The target is a Rieske 2Fe-2S domain-containing protein from Sulfolobaceae, possibly a single domain of it.

Target sequence: MPLRVRKSDIKVGEKKVFKDGEKEILVIYLGGNKFIAVNNKCPHLGCKLDKTGVIIREELICQCHFTHFSLSTGEPRKGATKKQLIIYKVNDKGDEIEVET

The binder is a 118-residue nanobody that starts as: QVQLQESGGGLVQAGGSLRLSCAASAALSRILIVGWYRQAPGKERAAAAAATSSGSSWAADSVKGRFTISRDNAKNTVYLQMNSLKPEDTAVYYCAALLRLDTDNTYWGQGTQVTVSS

Computed backbone of the complex, before any changes:
């Protein structure tokens, strides 16, 4: 079943983790009704991105090994891994978003 | 560009404390992210603790509650307070930073050895 998240639970510029079974989904609100959902585990060595991630422009930078991930594609641009960050599809449902895991 | 220089490493008994210093060649206001990273023999370098310029900080689970990052803007210095040290904390500790106006480059210090005897 898809994860449902209230838009009001996340302020502009924040990232929050939500559990979907055994998965942790990091939801990022960039403002302007733009929500991004990613796997909370950094693909390099599994650092939890809700704690180690810093959002700079359209990148998520994991502080564990300074890997820069594109928030649009999940591609690593710099850092320790060539593994892609998993990005989930987000559907706008009005007061909520729906994350397709 | 910034130069980072670590100091304060050494030999300490398990259960002891140590404070590492990282002197920056530029004002800390130019730093977006600063952190302490460690490399034990035969292992990859891994983060121990880090902080952003906005003040949020974190520590790796293995050191949580024992290591605290702080800074002194007047001295352009970042600190790592290490308490309740364990032999598995033995490593070379590096200071690293990303600058606000150059997030594409990571600047690293030379490292300082910390050895924790049992």
């Amino acid at each position: 079943m898809p994860l449902r998240v209230r838009k009001s639970d996340i302020k502009v510029g924040e990232k929050k983790v939500f559990k979907d079974g055994e998965k942790e989904i990091l939801v990022i609100y960039l403002g302007g009704n733009k929500f991004i959902a990613v796997n909370n585990k950094c693909p390099h060595l599994g650092c939890k991105l809700d704690k180690t991630g810093v959002i700079i422009r359209e990148e998520l930078i994991c502080q564990c090994h300074f890997t820069h991930f594109s928030l649009s594609t999940g591609e690593p641009r710099k850092g320790a891994t060539k593994k892609q960050l998993i990005i989930y599809k987000v559907n706008d449902k009005g007061d909520e978003i729906e994350v397709e895991t | 560009q910034v130069q980072l220089q670590e100091s304060g490493g050494g030999l300490v008994q398990a259960g002891g404390s140590l404070r590492l210093s990282c002197a920056a060649s530029a004002a800390l206001s130019r730093i977006l992210i600063v952190g302490w990273y460690r490399q034990a023999p035969g292992k990859e370098r891994a983060a121990a603790a880090a902080a952003t310029s906005s003040g949020s900080s974190w520590a790796a689970d293995s050191v949580k509650g024992r290591f605290t990052i702080s800074r002194d803007n007047a001295k352009n210095t970042v600190y790592l307070q290490m308490n309740s040290l364990k032999p598995e904390d033995t490593a070379v500790y590096y200071c690293a930073a990303l600058l606000r106006l150059d997030t594409d480059n990571t600047y690293w210090g030379q490292g300082t050895q910390v050895t924790v005897s049992s």

The target's site comprises helical Lys51 and Thr52; strand residues Val54, Ile56, Glu59, Ile61, Phe66 and His68; and loop residues Arg57, Gln63, Cys64, His65, Arg77 and Lys78. Numbering runs sequentially along each chain, without an antibody scheme. Every structure and outcome here is computed, and none is confirmed by experiment. Each trial makes one change to the parent sequence, meaning the best design so far.

Trial 1 makes p.Ala96Asp in CDR3, where alanine rests against target Phe66. The change weakens predicted binding. No reliable pose emerges, but a carboxylate is plausibly costly to bury against an aromatic ring.

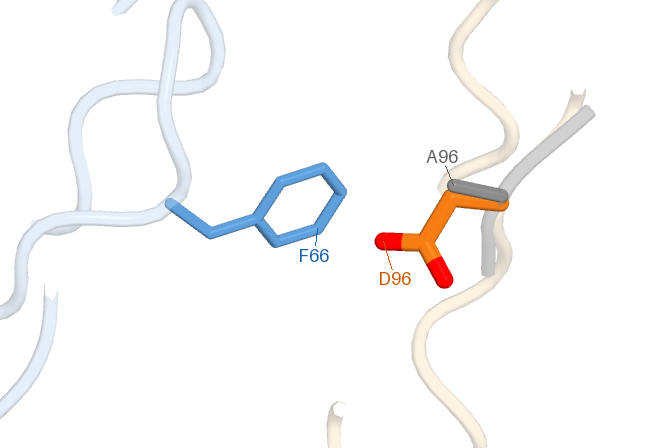
p.Ala96Asp overlaid on the parent pose near target Phe66, with the old side chain gray, the new one orange and target residues blue. Only one of the repeated predictions is pictured each time, with dashes for its possible hydrogen bonds; some don't hold up in repeat predictions, and the text doesn't count them.

Trial 2 makes p.Thr52Ser in CDR2, where threonine grazes target Val54. Compared with the parent sequence, it produces roughly equivalent predicted binding. Serine has no consistent contact, so the lost methyl probably contributes little. Threonine stays.

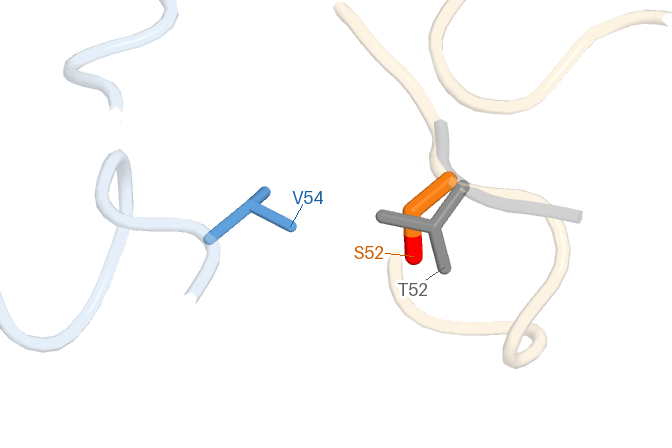
p.Thr52Ser beside target Val54.

Trial 3 makes p.Asp104Pro in CDR3, where aspartate lies against target Lys78. Predicted binding worsens, and the binder's placement becomes uncertain. Proline removes a negative charge near lysine and restricts the backbone; either could matter.

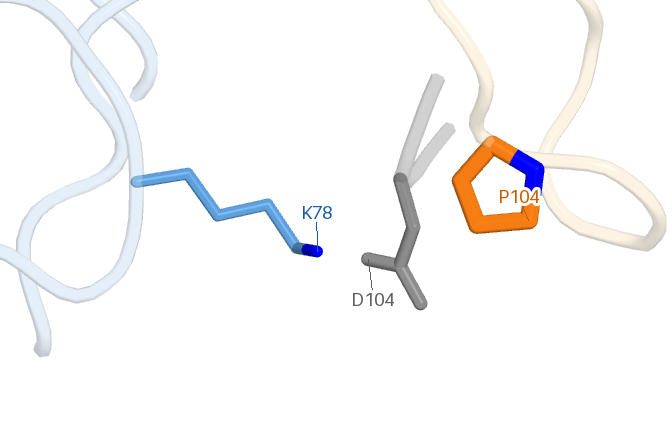
p.Asp104Pro overlaid on the parent pose near target Lys78.

Trial 4 makes p.Trp58Thr in CDR2. Tryptophan covers target Lys51, Thr52, Gln63 and Cys64, and hydrogen-bonds to Gln63. The change weakens modelled binding, leaving no dependable pose. Threonine is probably too small to span this patch.

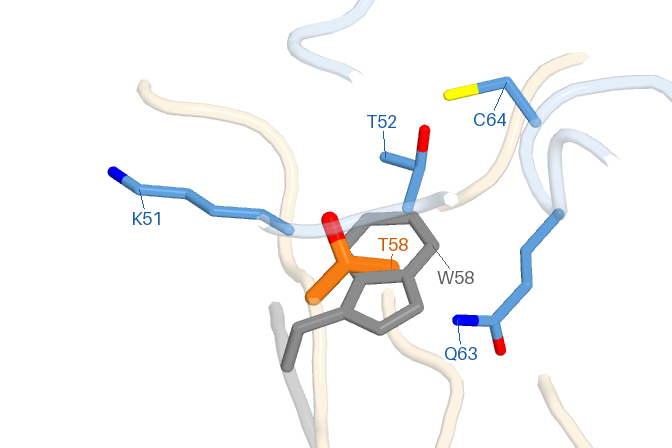
p.Trp58Thr with target Lys51, Thr52, Gln63 and Cys64.

Trial 5 makes p.Asp104Asn, again at the aspartate touching target Lys78. Against the parent sequence, it gives looser predicted binding, with the contacts unresolved. Asparagine keeps the approximate shape but, like proline, is neutral, which suggests that the charge matters.

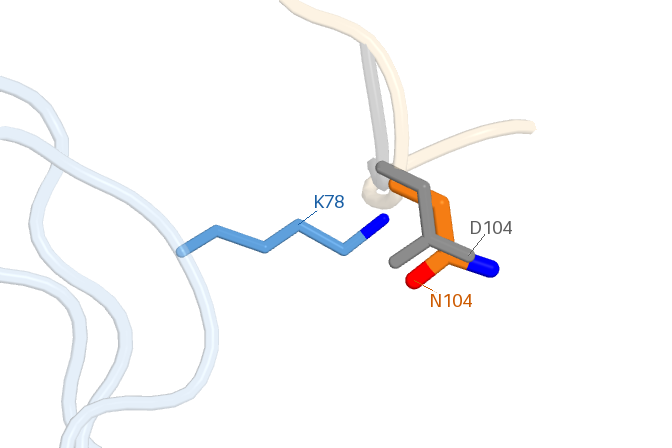
p.Asp104Asn beside target Lys78.

Trial 6 makes p.Leu98Lys in CDR3, where leucine meets target Ile61 and Phe66. Predicted binding holds. Lysine keeps Phe66 and exchanges Ile61 for packing and a hydrogen bond with target His68, perhaps an even trade. Leucine stays.

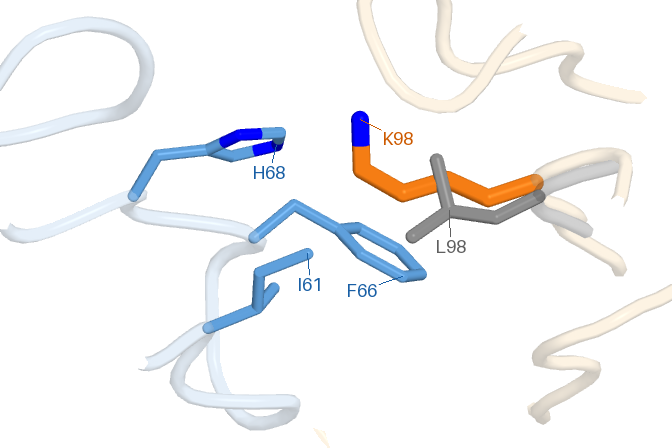
p.Leu98Lys among target Ile61, Phe66 and His68.

Trial 7 makes p.Ala96Pro at the alanine against target Phe66. The change weakens computed binding, and the binder cannot be placed with confidence. Since aspartate also fares worse, the position may need a small, uncharged residue with an ordinary backbone.

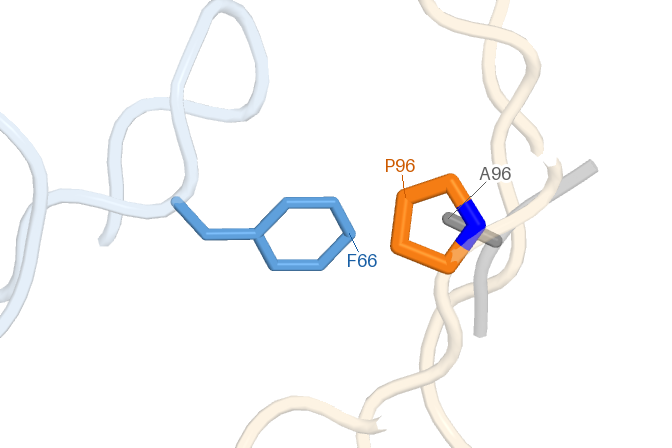
p.Ala96Pro beside target Phe66.

Trial 8 makes p.Thr103Phe in CDR3, where threonine touches target Ile56 and hydrogen-bonds to target Arg57. Compared with the parent sequence, it produces tighter predicted binding. Phenylalanine lies against both residues without the hydrogen bond, while binder Ile33 loses contact with target Phe66. The ring probably repays these losses by covering more of the isoleucine and arginine side chains. The change enters the parent sequence.

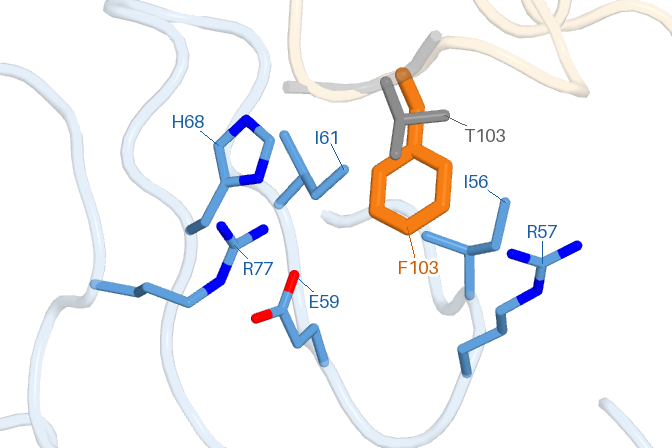
p.Thr103Phe with target Ile56, Arg57 and their neighbours.

Trial 9 makes p.Trp58Thr in this new background, where tryptophan still spans target Lys51, Thr52, Gln63 and Cys64 and hydrogen-bonds to Gln63. Predicted binding worsens greatly, with no trustworthy pose. Binder Phe103 apparently cannot make up for the loss of the broad indole ring.

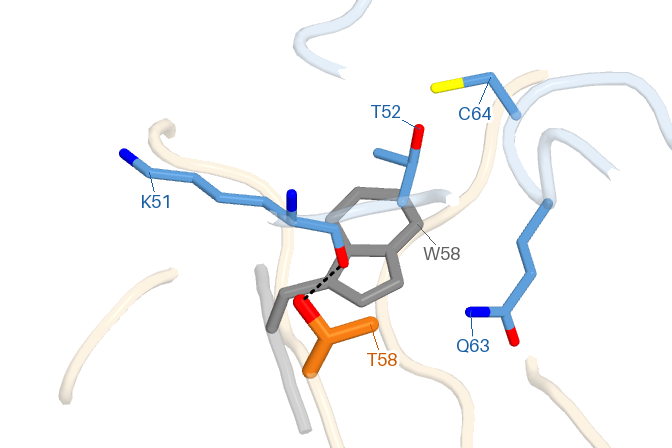
p.Trp58Thr against target Lys51, Thr52, Gln63 and Cys64.

Trial 10 makes p.Ile33Glu in CDR1, where isoleucine contacts target Val54 and Gln63. The change sharply weakens predicted binding. The new contacts are uncertain, but glutamate would likely have to shed water in largely nonpolar surroundings without gaining a charged partner.

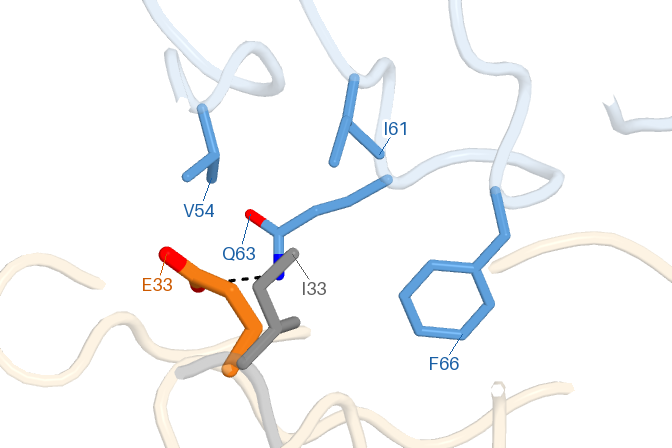
p.Ile33Glu with target Val54, Ile61, Gln63 and Phe66.

Trial 11 makes p.Phe103Lys, replacing the ring against target Ile56 and Arg57. Relative to the parent sequence, it gives far looser modelled binding and no settled pose. Lysine presumably sacrifices flat nonpolar surface while bringing positive charge near target Arg57 and Arg77.

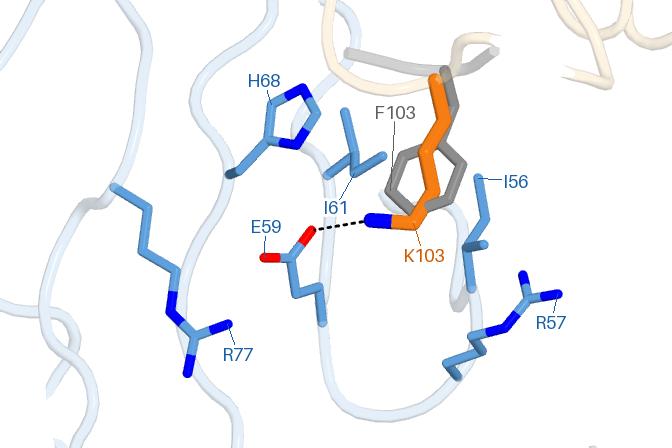
p.Phe103Lys with target Ile56, Arg57, Arg77 and their neighbours.

Trial 12 makes p.Thr106Ile in CDR3, where threonine touches target Phe66. Predicted binding worsens. Isoleucine keeps that contact, and binder Phe103 gains a backbone hydrogen bond with target His68. However, binder Trp58 loses target Lys51, and binder Leu98 loses target Ile61. The bulkier branched side chain may shift the binder enough to disturb packing elsewhere.

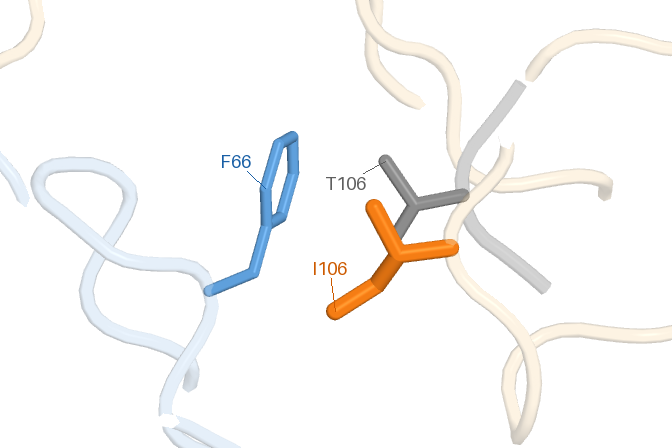
p.Thr106Ile beside target Phe66.

Trial 13 makes p.Thr106Glu at the same threonine on target Phe66. The change strengthens predicted binding and joins the parent sequence. Glutamate also touches Phe66, so the contacts do not explain the gain. Possibly its flexible stem fits against the ring while the carboxylate stays in water.

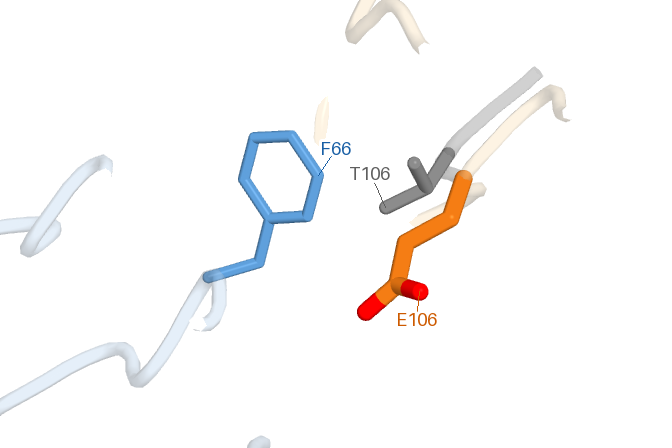
p.Thr106Glu beside target Phe66.

Trial 14 makes p.Ile33Thr, where isoleucine now contacts target Val54, Gln63 and, once more, Phe66. Compared with the parent sequence, it produces tighter computed binding and is carried forward. Threonine keeps only Val54 and Gln63, and binder Phe103 loses a contact with target Ile61, so added contacts are not the explanation. A smaller, neutral, polar residue may suit the border between valine and glutamine without glutamate's cost of burying a charge.

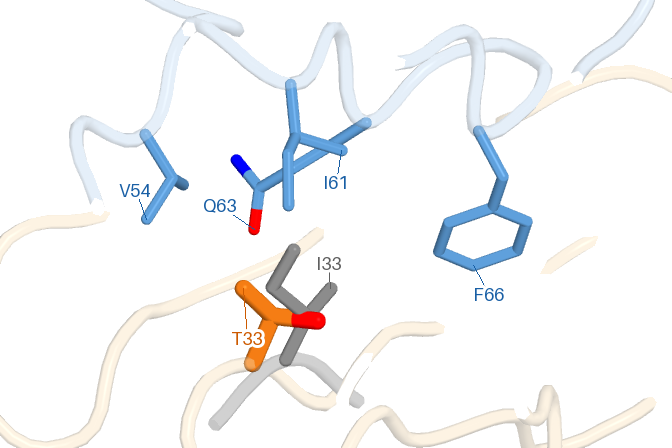
p.Ile33Thr with target Val54, Ile61, Gln63 and Phe66.

Trial 15 makes p.Leu101Arg in CDR3, where leucine has no lasting contact with the target. Predicted binding holds. Arginine finds no steady partner either, probably because the position lies outside the interface. Leucine stays.

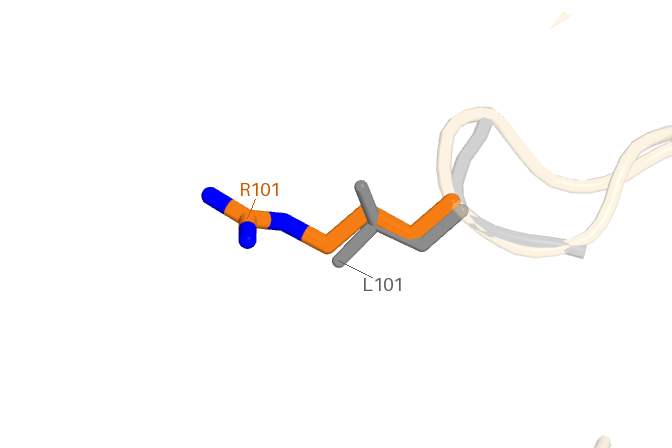
p.Leu101Arg, with no target residue near enough to draw.

Trial 16 makes p.Leu32Val in CDR1, where leucine now sits against target Val54 and Ile56. The change weakens predicted binding and is dropped. Valine touches only Ile56 and, being one carbon smaller, likely lacks the reach to bridge both.

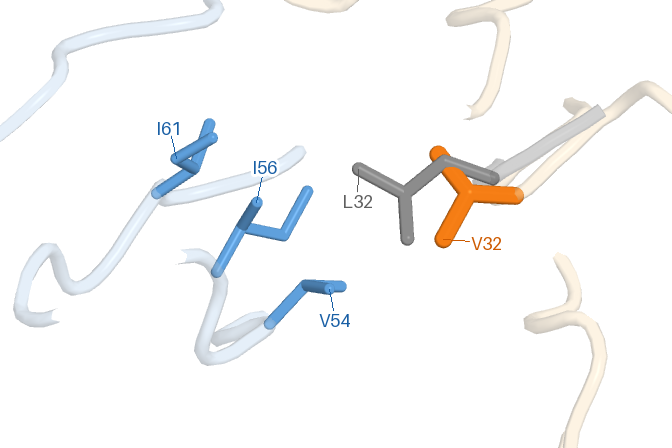
p.Leu32Val with target Val54, Ile56 and Ile61.

The best design combines p.Ile33Thr, p.Thr103Phe and p.Thr106Glu. Its predicted binding is far better than that of the starting design, and its interface is modelled with confidence.

Final sequence: QVQLQESGGGLVQAGGSLRLSCAASAALSRILTVGWYRQAPGKERAAAAAATSSGSSWAADSVKGRFTISRDNAKNTVYLQMNSLKPEDTAVYYCAALLRLDFDNEYWGQGTQVTVSS

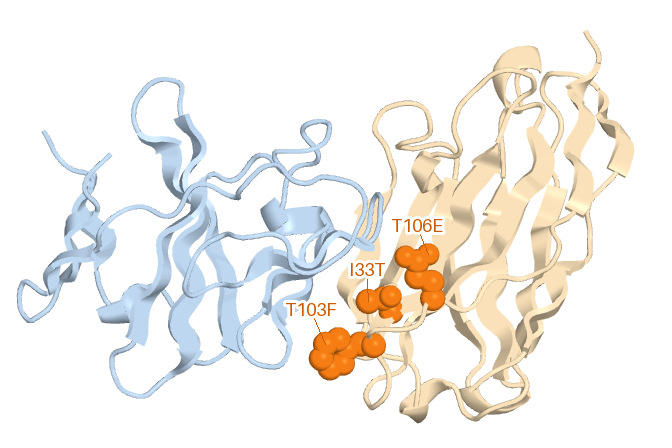
The final complex, with the target pale blue, the binder pale orange and the changed side chains as orange spheres.

The predictions favor a binder with two aromatic anchors: Trp58 across target Lys51, Thr52, Gln63 and Cys64, and Phe103 against target Ile56 and Arg57. In CDR1, they favor the nonpolar reach of Leu32 to target Val54 and Ile56, and small, neutral Thr33 beside target Val54 and Gln63. Binder position 104 appears to need its negative charge: in the final model, Asp104 forms a salt bridge with target Arg77 and a backbone hydrogen bond with target Lys78.

Target Phe66 is surrounded by binder Tyr37, Ala96, Leu98, Glu106 and Trp108. Here the predictions prefer alanine at 96 and glutamate at 106, and accept leucine or lysine at 98. The framework residues Trp108 and Tyr37, the latter also hydrogen-bonded to the backbone of target Gln63, remain untested. The changes tried at binder positions 52 and 101 make little difference.

In the binder, the predictions argue against shrinking Trp58 or Leu32, neutralizing Asp104, and placing an acid at 33 or 96, proline at 96 or 104, lysine at 103, or isoleucine at 106.